A minibinder against the bacterial protein MafB, reviewed variant by variant

The surface of MafB covered by this binder is mostly helical, with a strand and some loops along its edge. It is a mixed surface: greasy side chains sit beside polar amides and a few charged groups, so a binder has to bury hydrophobic area and satisfy polar partners at once. The binder is a 94-residue minibinder that meets this patch with one helix, a loop and a four-stranded sheet. The structures and the binding outcomes described here were all computed with a model, and none was measured.

Target, MafB: MPEKTVVNQPVGLGSTGRTIPNNLNEKLAMEQALSNPAVGRSLDIPMTDSRWPASDGWVKMSQNINGIEIHYLRNTNTGAVDDFKFK

Starting binder: QLKEFLKKYPNKKSVEKAFEEAIKKGKNPLLVTQQPLKDGKSLYLHPLFYKKGKNSIIRFKVYVEDTKTGAVELIGESSDYDEIIKLAKEIDEQ

Predicted structure:
């Protein structure tokens, strides 16, 4: 099992990352990303976490707001969002 | 600064237009403005734009930061431009 399957798992797809802002700039950037998640760009990183199957429409998303990189998940079928975090 | 914000965005519609134009270009702008206060504090006015389909909602939030400690307090929020600007001016004049 150290084969190609393990090597092909994206780093970070099962980790939530940091959700607590370090300062006001990060707090405001996160609020801005939450207010309009559809504007973000999709990342070409496979979904491997079964909580958010790609077959249901889940994709990884990114926004950079005032220099703050924020990643999250969006369901392209329903518009639902989840798992917002700072990078 | 607050004076510059009021010149550039004199009403709610001007803020909405700025967000809508930026969104057409694929941007999610952070239109926050900082106003230094007396006694080592700063006021932040943060317009938040929510676009869902054809509908849009603006909420304005006013924070005060103690620049010495980094402590931040949400003083008020409203979808009413005149109400939130009045609040921001009252804080600035304290």
């Amino acid at each position: 099992m150290p084969e190609k399957t393990v090597v092909n798992q994206p780093v970070g797809l099962g980790s939530t990352g940091r959700t607590i802002p370090n300062n006001l700039n990060e707090k405001l950037a996160m609020e801005q990303a939450l207010s309009n998640p559809a504007v973000g760009r999709s990342l070409d990183i496979p979904m491997t976490d079964s909580r958010w199957p790609a077959s249901d429409g889940w994709v990884k998303m990114s926004q950079n707001i005032n220099g703050i990189e924020i990643h999250y998940l969006r369901n392209t079928n329903t518009g639902a969002v989840d798992d917002f975090k700072f990078k | 600064q607050l004076k510059e914000f009021l010149k550039k965005y004199p009403n709610k519609k001007s803020v909405e237009k700025a967000f809508e134009e930026a969104i057409k270009k694929g941007k999610n702008p952070l239109l926050v403005t900082q106003q230094p206060l007396k006694d080592g504090k700063s006021l932040y006015l943060h317009p938040l734009f929510y676009k869902k389909g054809k509908n849009s909602i603006i909420r304005f939030k006013v924070y005060v930061e103690d620049t010495k400690t980094g402590a931040v307090e949400l003083i008020g929020e409203s979808s009413d431009y005149d109400e939130i600007i009045k609040l921001a001016k009252e804080i600035d004049e304290q």

In the starting model, the binder's loop ran along one side of the site. Its Asn28 hydrogen-bonded to target Gln32 and Gln63, Leu30 lay against target Leu28, Ile65 and Asn66, and Val32 covered target Leu28. From the helix, Ile23 reached target Val39. The strands supplied the rest: Tyr44 and Val72 on target Leu24, His46 on target Leu28 and Gln32, Leu48 and Tyr50 near target Ser35, Lys61 in a salt bridge with target Glu31, and Tyr63 across target Lys27 and Leu28, with a hydrogen bond to Glu31. Each variant below was compared with the best design up to that point, the parent.

The first variant carried phenylalanine 49 to glutamate, on the binder's second strand. The phenylalanine's listed contact was a hydrogen bond from its backbone to target Ser35. Should this mutation be made, recognition of MafB was predicted to deteriorate badly, and the parent stayed. The model gave no reliable placement for the glutamate, so its contacts cannot explain the drop. A plausible cause is the exchange of a large aromatic ring for a negative charge.

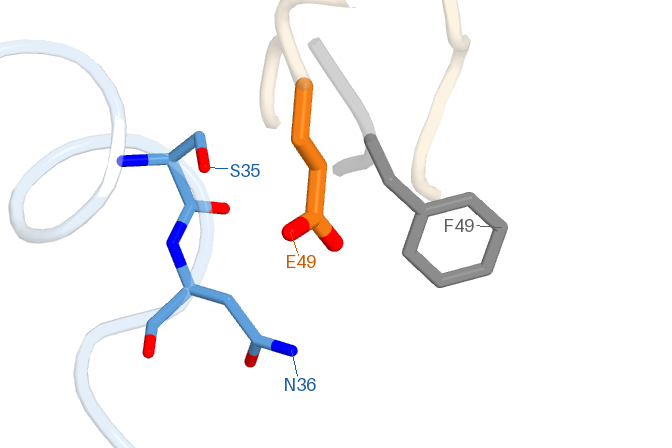
Phenylalanine 49 to glutamate, laid onto the earlier design's pose, with the old side chain in gray, the new one in orange and target residues Ser35 and Asn36 in blue. Dashes in these pictures mark polar contacts in a single prediction; the description keeps to bonds found in a majority of the models.

The next variant paired asparagine 28 to glutamine, in the loop, with tyrosine 50 to histidine, on strand two. Asn28 had bonded through its side chain to target Gln32 and Gln63 and had lain against Val39; Tyr50 had rested on target Ser35. One would expect this variant, compared with the parent, to bind MafB more weakly, so it was dropped. Neither new side chain was placed with confidence. Glutamine keeps the amide of asparagine but is longer, which may have upset a close fit, though the pair cannot be separated.

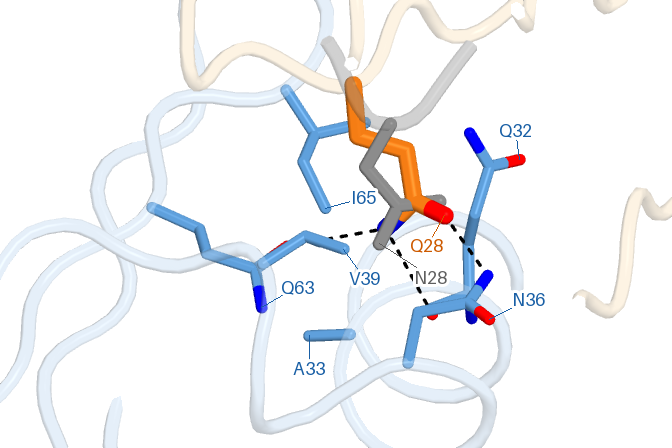
Asparagine 28 to glutamine, beside target residues Gln32, Val39 and Gln63.

Valine 72 to tyrosine came next, alone, on strand four at the edge of the site. The valine had touched only target Leu24. The predicted binding call for this mutation against MafB was a gain, and the variant became the new parent. Tyr72 covered target Asn23, Leu24 and Lys27, while the binder's Tyr63 and Glu65 also came to rest on Leu24. The likely reason is size: a broad aromatic ring covers more of this helix than a small valine can.

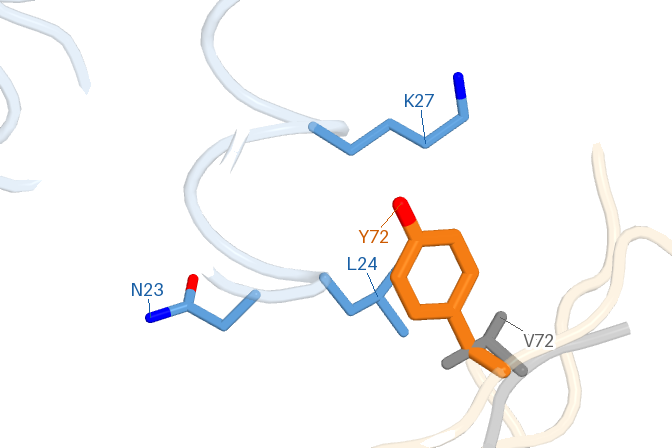
Valine 72 to tyrosine, over target residues Asn23, Leu24 and Lys27.

Two mutations were then added to that parent: leucine 30 to phenylalanine in the loop, and glutamate 65 to lysine on strand three. Leu30 now sat against target Gln32, Ile65 and Asn66, and Glu65 against target Leu24. Should both be made, recognition of the target was predicted to improve, and both were carried forward. Phe30 lay on target Leu28, Ile65 and Asn66, Lys65 kept its place on Leu24, and Asn28 added a backbone hydrogen bond to Gln32. Leu48 let go of target Glu31. The larger aromatic ring suits the greasy part of this pocket, but the pair was not split, so the lysine may share the credit.

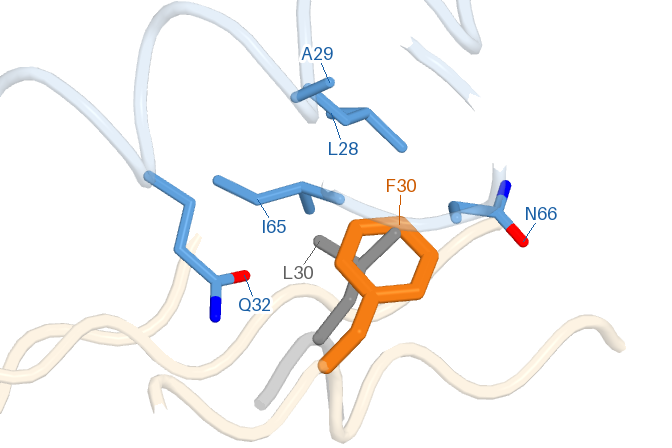
Leucine 30 to phenylalanine, against target residues Leu28, Ile65 and Asn66.

With that parent in place, valine 32 was changed to leucine. This loop residue had covered target Leu28. One would expect the valine 32 to leucine variant, compared with the parent, to bind MafB much more weakly, and the parent held. Leu32 still touched Leu28, but the surroundings shifted: Ile23 lost target Val39, and Asn28's backbone and His46 each lost a hydrogen bond to Gln32. The extra bulk probably disturbed a tight fit, even though Phe30 and Leu48 picked up some packing.

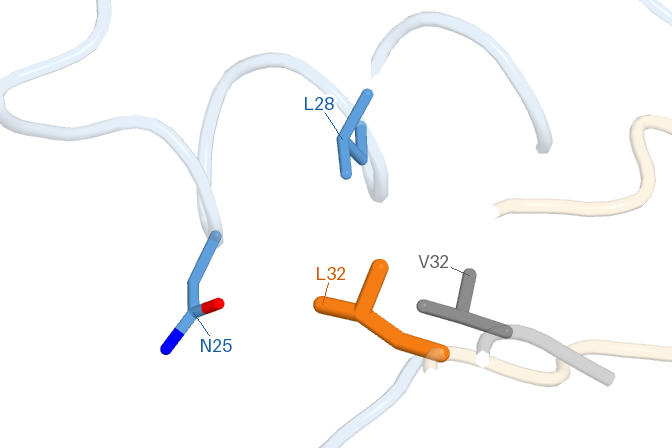
Valine 32 to leucine, with target residues Asn25 and Leu28.

The same valine 32 to leucine was tried again, this time with lysine 65 returned to glutamate. In the parent, Val32 covered target Leu28 and Lys65 lay on target Leu24. The predicted binding call for the pair was a loss, though not as severe as for the leucine alone, and neither mutation was kept. Both new residues touched the same target residues as before, but Asn28 lost its backbone bond to Gln32 and Phe49 lost its backbone bond to Ser35. Added bulk at position 32 remains the likeliest trouble; what the glutamate did by itself was not shown.

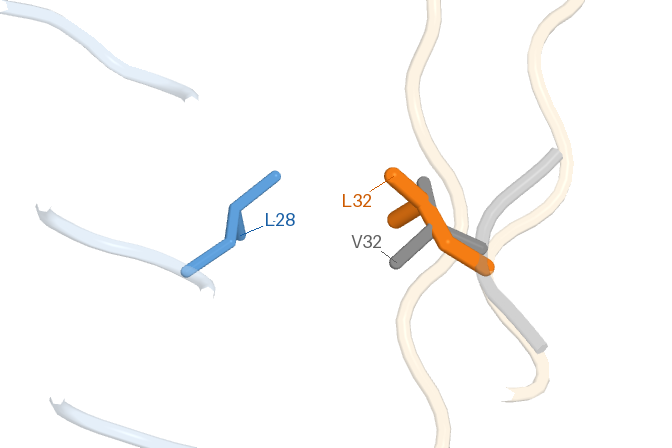
Valine 32 to leucine in the variant that also carried glutamate 65, with target residue Leu28.

Valine 32 to leucine appeared a third time, now with isoleucine 23 to phenylalanine on the binder's helix. Ile23 had packed against target Val39, Val32 against target Leu28. Should both be made, recognition of MafB was predicted to deteriorate, and the parent was retained. Phe23 still met Val39 and Leu32 still met Leu28. Asn28 turned towards target Asn36 and gave up its backbone bond to Gln32, and hydrogen bonds from His46 and Phe49 were lost too. Two larger side chains may have crowded the site, but the effect of the phenylalanine alone stayed unknown.

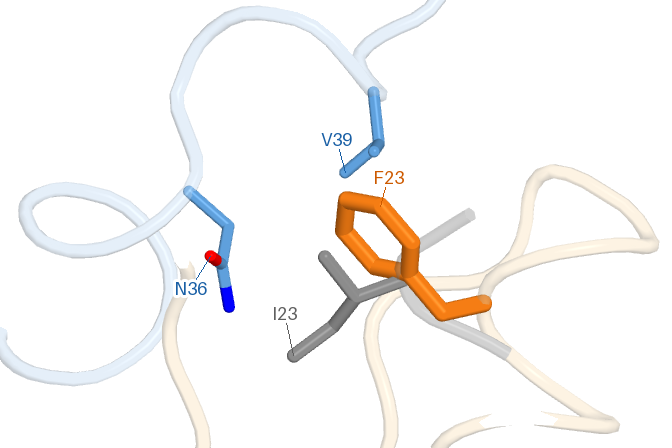
Isoleucine 23 to phenylalanine, beside target residues Asn36 and Val39.

The following variant joined glutamine 34 to lysine, on strand one, with tyrosine 44 to threonine, on strand two. Gln34 had no lasting contact with the target; Tyr44 lay on target Leu24. One would expect this double variant, compared with the parent, to bind MafB more weakly, so it went no further. Lys34 gained a hydrogen bond to target Asn25, and Thr44 still reached Leu24. Threonine, being much smaller than tyrosine, probably covered that leucine less well, although the lysine could not be ruled out from this variant.

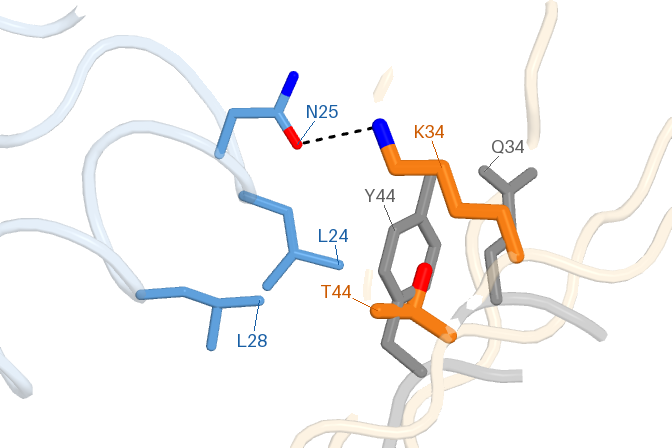
Tyrosine 44 to threonine and glutamine 34 to lysine, near target residues Leu24, Asn25 and Leu28.

Histidine 46 to tryptophan, on strand two, was then made together with asparagine 55 to lysine on strand three. His46 had covered target Leu28 and hydrogen-bonded to Gln32, while Asn55 had no steady partner. The predicted binding call for the pair was a loss, and the parent carried on. Trp46 kept the bond to Gln32 and spread over Leu28, Glu31 and Gln32, yet Ile23 lost Val39 and two backbone hydrogen bonds went, from Asn28 and Phe49. Lys55 made no steady contact. The tryptophan's size may have pushed neighbouring parts of the binder out of place.

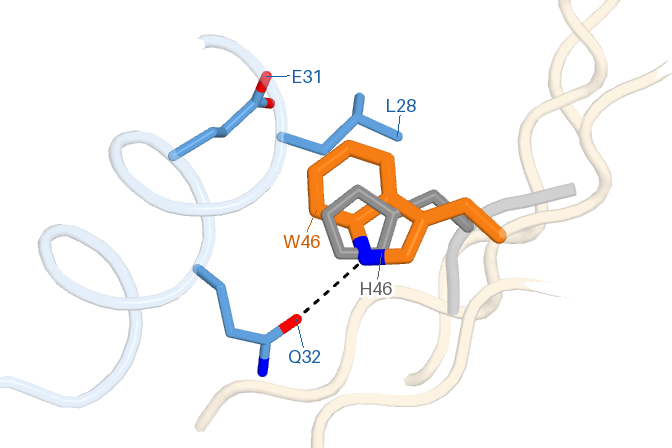
Histidine 46 to tryptophan in the variant with lysine 55, over target residues Leu28, Glu31 and Gln32.

The same tryptophan returned with aspartate 39 to asparagine, in a loop away from steady target contact. His46 again stood on target Leu28 with its bond to Gln32. Should both mutations be made, recognition of MafB was predicted to deteriorate badly, and the pair was discarded. Trp46 made the same broad contacts as before, while Asn28's backbone bond to Gln32 and Tyr63's bond to Glu31 were lost. Asn39 touched nothing steadily. The bulky ring again came with lost polar contacts, but the listed contacts do not show what the asparagine added.

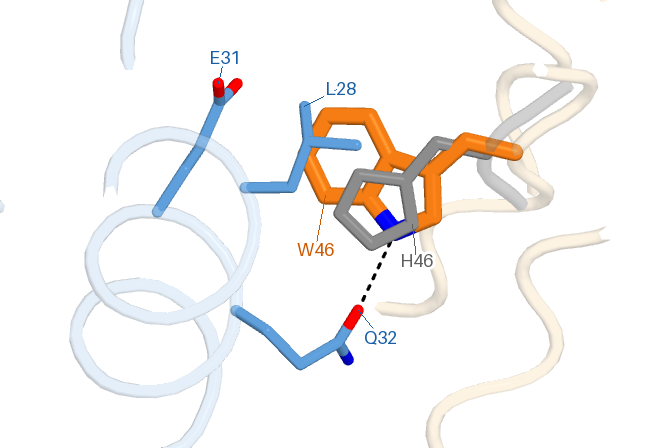
Histidine 46 to tryptophan in the variant with asparagine 39, over target residues Leu28, Glu31 and Gln32.

Next, valine 32 to leucine was combined with glutamine 34 to lysine. Val32 covered target Leu28, and Gln34 had no steady partner. One would expect this pair, compared with the parent, to bind MafB much more weakly, and it was not adopted. Leu32 stayed on Leu28 and Lys34 found no steady contact. The losses matched those of the leucine alone: Ile23 from Val39, and the Asn28 backbone and His46 bonds to Gln32. That points to the leucine's bulk, with no sign of rescue by the lysine.

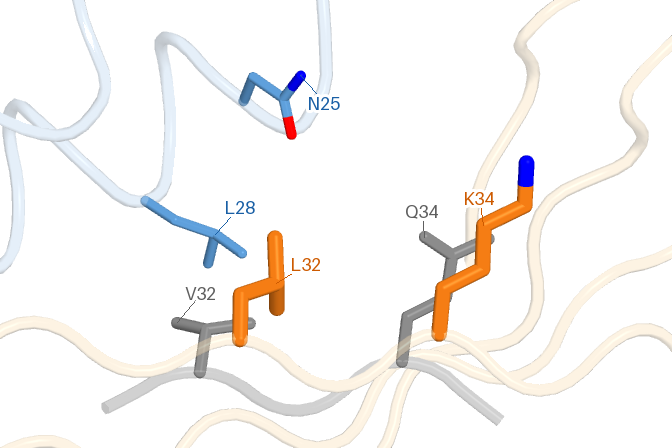
Valine 32 to leucine and glutamine 34 to lysine, near target residues Asn25 and Leu28.

Glutamine 34 to lysine was then tested alone. The glutamine had no steady contact with the target. The predicted binding call was no change, and the parent was left as it stood. Lys34 made no steady contact either, and nothing else at the interface moved, which fits a side chain lying outside the working surface. It also suggests that threonine 44 was the main burden when the two were paired.

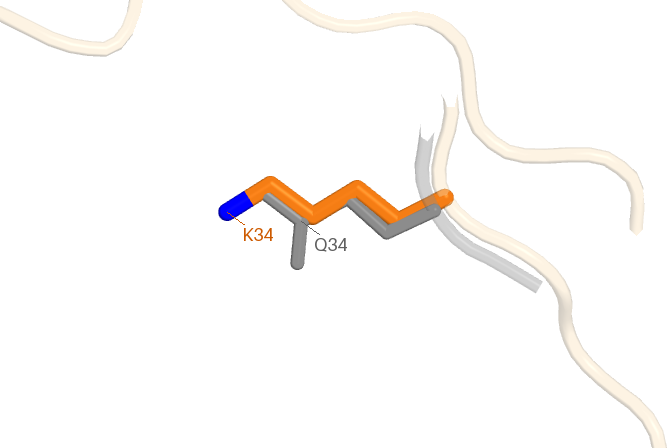
Glutamine 34 to lysine, with no target residue close enough to be drawn.

Histidine 46 to tryptophan was likewise made by itself. The histidine covered target Leu28 and bonded to Gln32. Should this mutation be made, recognition of MafB was predicted to deteriorate, and histidine remained. Trp46 touched more of the target than histidine had, reaching Glu31 as well, and kept its hydrogen bond. Yet Ile23 lost Val39, and the backbones of Asn28 and Phe49 lost their bonds to Gln32 and Ser35. These were the same changes seen with lysine 55 present. The larger ring probably gained its own contacts at its neighbours' expense.

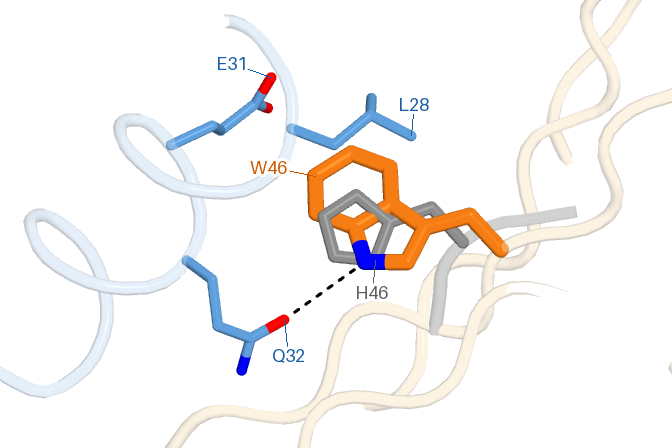
Histidine 46 to tryptophan alone, over target residues Leu28, Glu31 and Gln32.

Proline 29 to asparagine changed the loop between Asn28 and Phe30. The proline's backbone had hydrogen-bonded to target Gln32. One would expect the proline 29 to asparagine variant, compared with the parent, to bind MafB much more weakly, and it was set aside. The Asn29 side chain bonded to the backbone of target Asn66, but the proline's bond to Gln32 was gone, along with bonds from His46, Phe49 and Tyr63. Asparagine is less rigid than proline, so the loop may have lost the shape that held these contacts together.

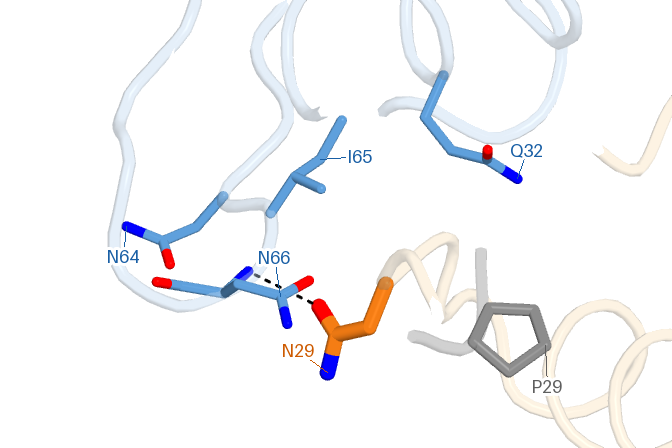
Proline 29 to asparagine, near target residues Gln32, Ile65 and Asn66.

Tryptophan 46 was next paired with lysine 34. The parent's His46 stood on target Leu28 and bonded to Gln32, and Gln34 touched nothing steadily. The predicted binding call for the pair was a large loss, and the parent was unchanged. Trp46 again spread over Leu28, Glu31 and Gln32, while Asn28's backbone bond to Gln32 and Tyr63's bond to Glu31 disappeared. The tryptophan's bulk is the likelier cause, since the lysine was neutral alone, but the contacts do not explain why the pair fell further than the tryptophan by itself.

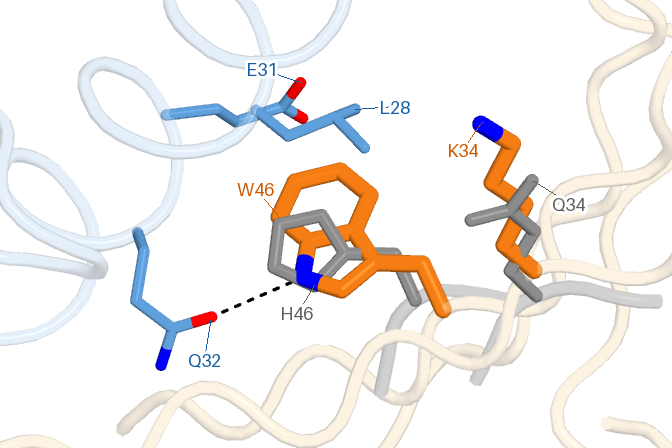
Histidine 46 to tryptophan in the variant with lysine 34, over target residues Leu28, Glu31 and Gln32.

Leucine 48 to methionine was a modest-looking swap in the middle of strand two. The leucine had packed on target Gln32. Should it be made, recognition of MafB was predicted to deteriorate badly, so leucine stayed. Met48 moved its contact to target Glu31, and Ile23 lost Val39 while the backbones of Asn28 and Pro29 lost their bonds to Gln32. Methionine is greasy too, but longer and more flexible, which may have suited this spot poorly.

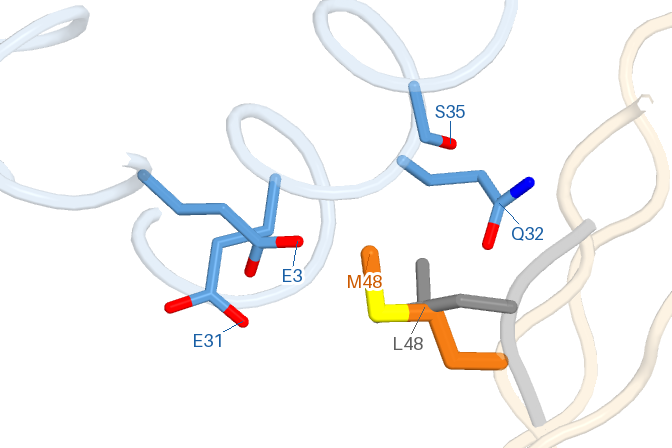
Leucine 48 to methionine, beside target residues Glu31, Gln32 and Ser35.

Two strand-two residues changed together in the next variant: tyrosine 44 to asparagine and leucine 48 to asparagine. Tyr44 had lain on target Leu24, Leu48 on target Gln32. One would expect this variant, compared with the parent, to bind MafB much more weakly, and neither mutation was kept. Asn44 still touched Leu24, and Asn48 hydrogen-bonded to target Gln32 and Ser35. Even so, Ile23 lost Val39 and Val32 lost Leu28. New hydrogen bonds probably did not repay the hydrophobic surface given up, though the two changes cannot be told apart.

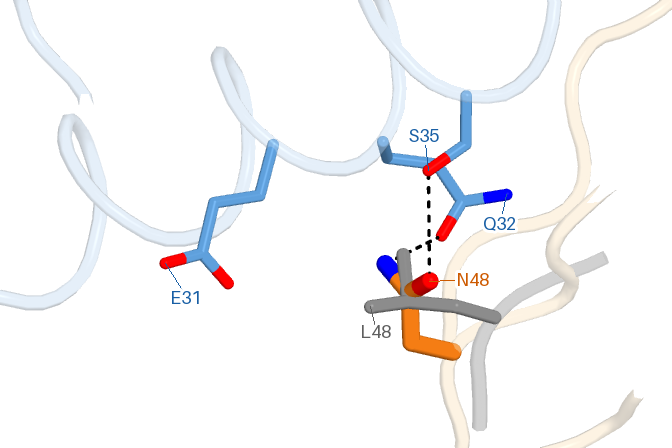
Leucine 48 to asparagine in the variant with asparagine 44, beside target residues Gln32 and Ser35.

Leucine 48 to asparagine came back with valine 32 to isoleucine. In the parent, Leu48 packed on target Gln32 and Val32 on target Leu28. The predicted binding call for this pair was a large loss, and the parent survived. Ile32 held on to Leu28, and Asn48 again bonded to Gln32 and Ser35, but Ile23's packing and the backbone bonds from Asn28 and Phe49 were lost. A polar side chain in place of leucine is a likely cause; the isoleucine's share is unknown.

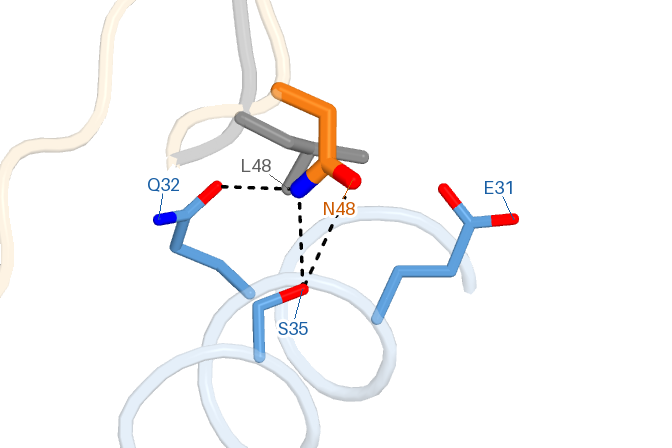
Leucine 48 to asparagine in the variant with isoleucine 32, beside target residues Gln32 and Ser35.

The last variant combined histidine 46 to aspartate with tyrosine 72 back to valine. His46 covered target Leu28 and bonded to Gln32, and Tyr72 lay on target Leu24 and Lys27. Should both be made, recognition of MafB was predicted to deteriorate badly, and the parent was kept. Neither new residue was placed with confidence, so the contacts leave the drop unexplained. Aspartate brings a negative charge near target Glu31, and valine gives back the aromatic surface at position 72; either or both may have contributed.

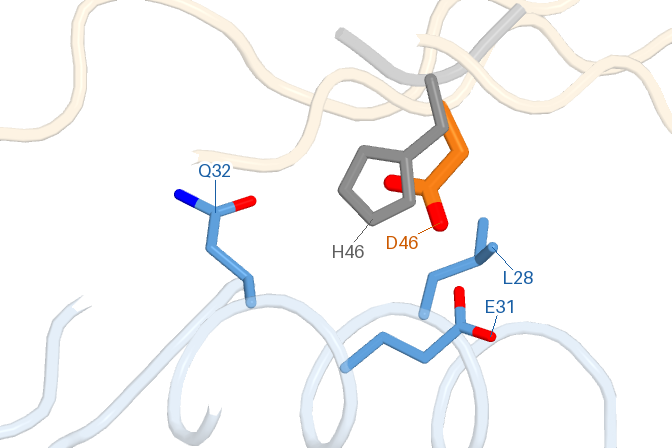
Histidine 46 to aspartate, laid onto the earlier design's pose, near target residues Leu28, Glu31 and Gln32.

The best design overall was therefore the starting binder with phenylalanine 30, lysine 65 and tyrosine 72. Its predicted binding was far better than the starting design's, and its modelled interface was confident.

Final binder: QLKEFLKKYPNKKSVEKAFEEAIKKGKNPFLVTQQPLKDGKSLYLHPLFYKKGKNSIIRFKVYVKDTKTGAYELIGESSDYDEIIKLAKEIDEQ

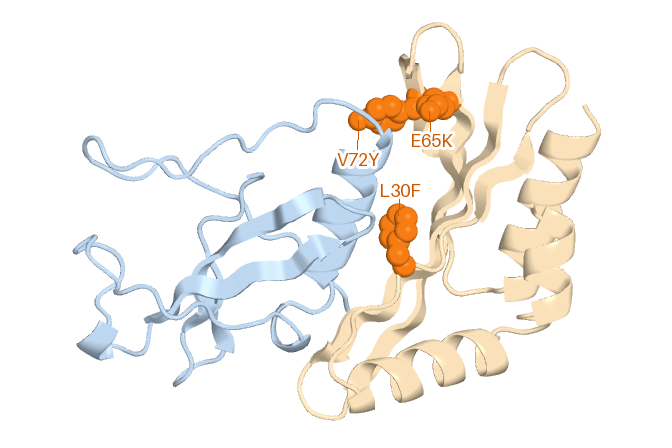
The whole final complex, with MafB in pale blue, the binder in pale orange and the side chains that differ from the start as orange spheres.

Taken together, the predictions favor a binder that covers the helical face of MafB with well-fitted hydrophobic and aromatic side chains and keeps the polar contacts around target Gln32 intact. Tyrosine at position 72 had the clearest support, having been tested alone, and it covered target Leu24 and Lys27. Phenylalanine at 30 suited the pocket formed by target Leu28, Ile65 and Asn66, although it arrived with lysine 65. Tyrosine at 44 looked worth keeping over target Leu24: threonine there was predicted to be worse beside a lysine that was neutral alone.

Several positions tolerated little. Position 32 wanted the compact valine, since leucine was predicted to be much worse. Position 48 wanted leucine: methionine failed alone, and asparagine failed in both pairs despite its new hydrogen bonds. Position 46 favored histidine, which combines packing with a bond to Gln32; tryptophan was too disruptive, and aspartate failed only in company. Proline at 29 and phenylalanine at 49 should stay, as the single replacements tried there were predicted to be much worse. Asn28 is best kept for its bonds to Gln32 and Gln63, though glutamine was tried only alongside another change. Lys61 and Tyr63, which meet target Glu31, were never mutated, so their value rests on the modelled contacts alone.

The things to avoid are added bulk where the fit is already close, negative charge at position 49 and probably at 46, and polar replacements for buried greasy residues. Position 34 lies outside the steady contacts and accepted lysine without change in the parent. The broader lesson is that a new side chain's own contacts are a poor guide by themselves: tryptophan 46 and asparagine 48 both gained contacts while the interface around them came apart.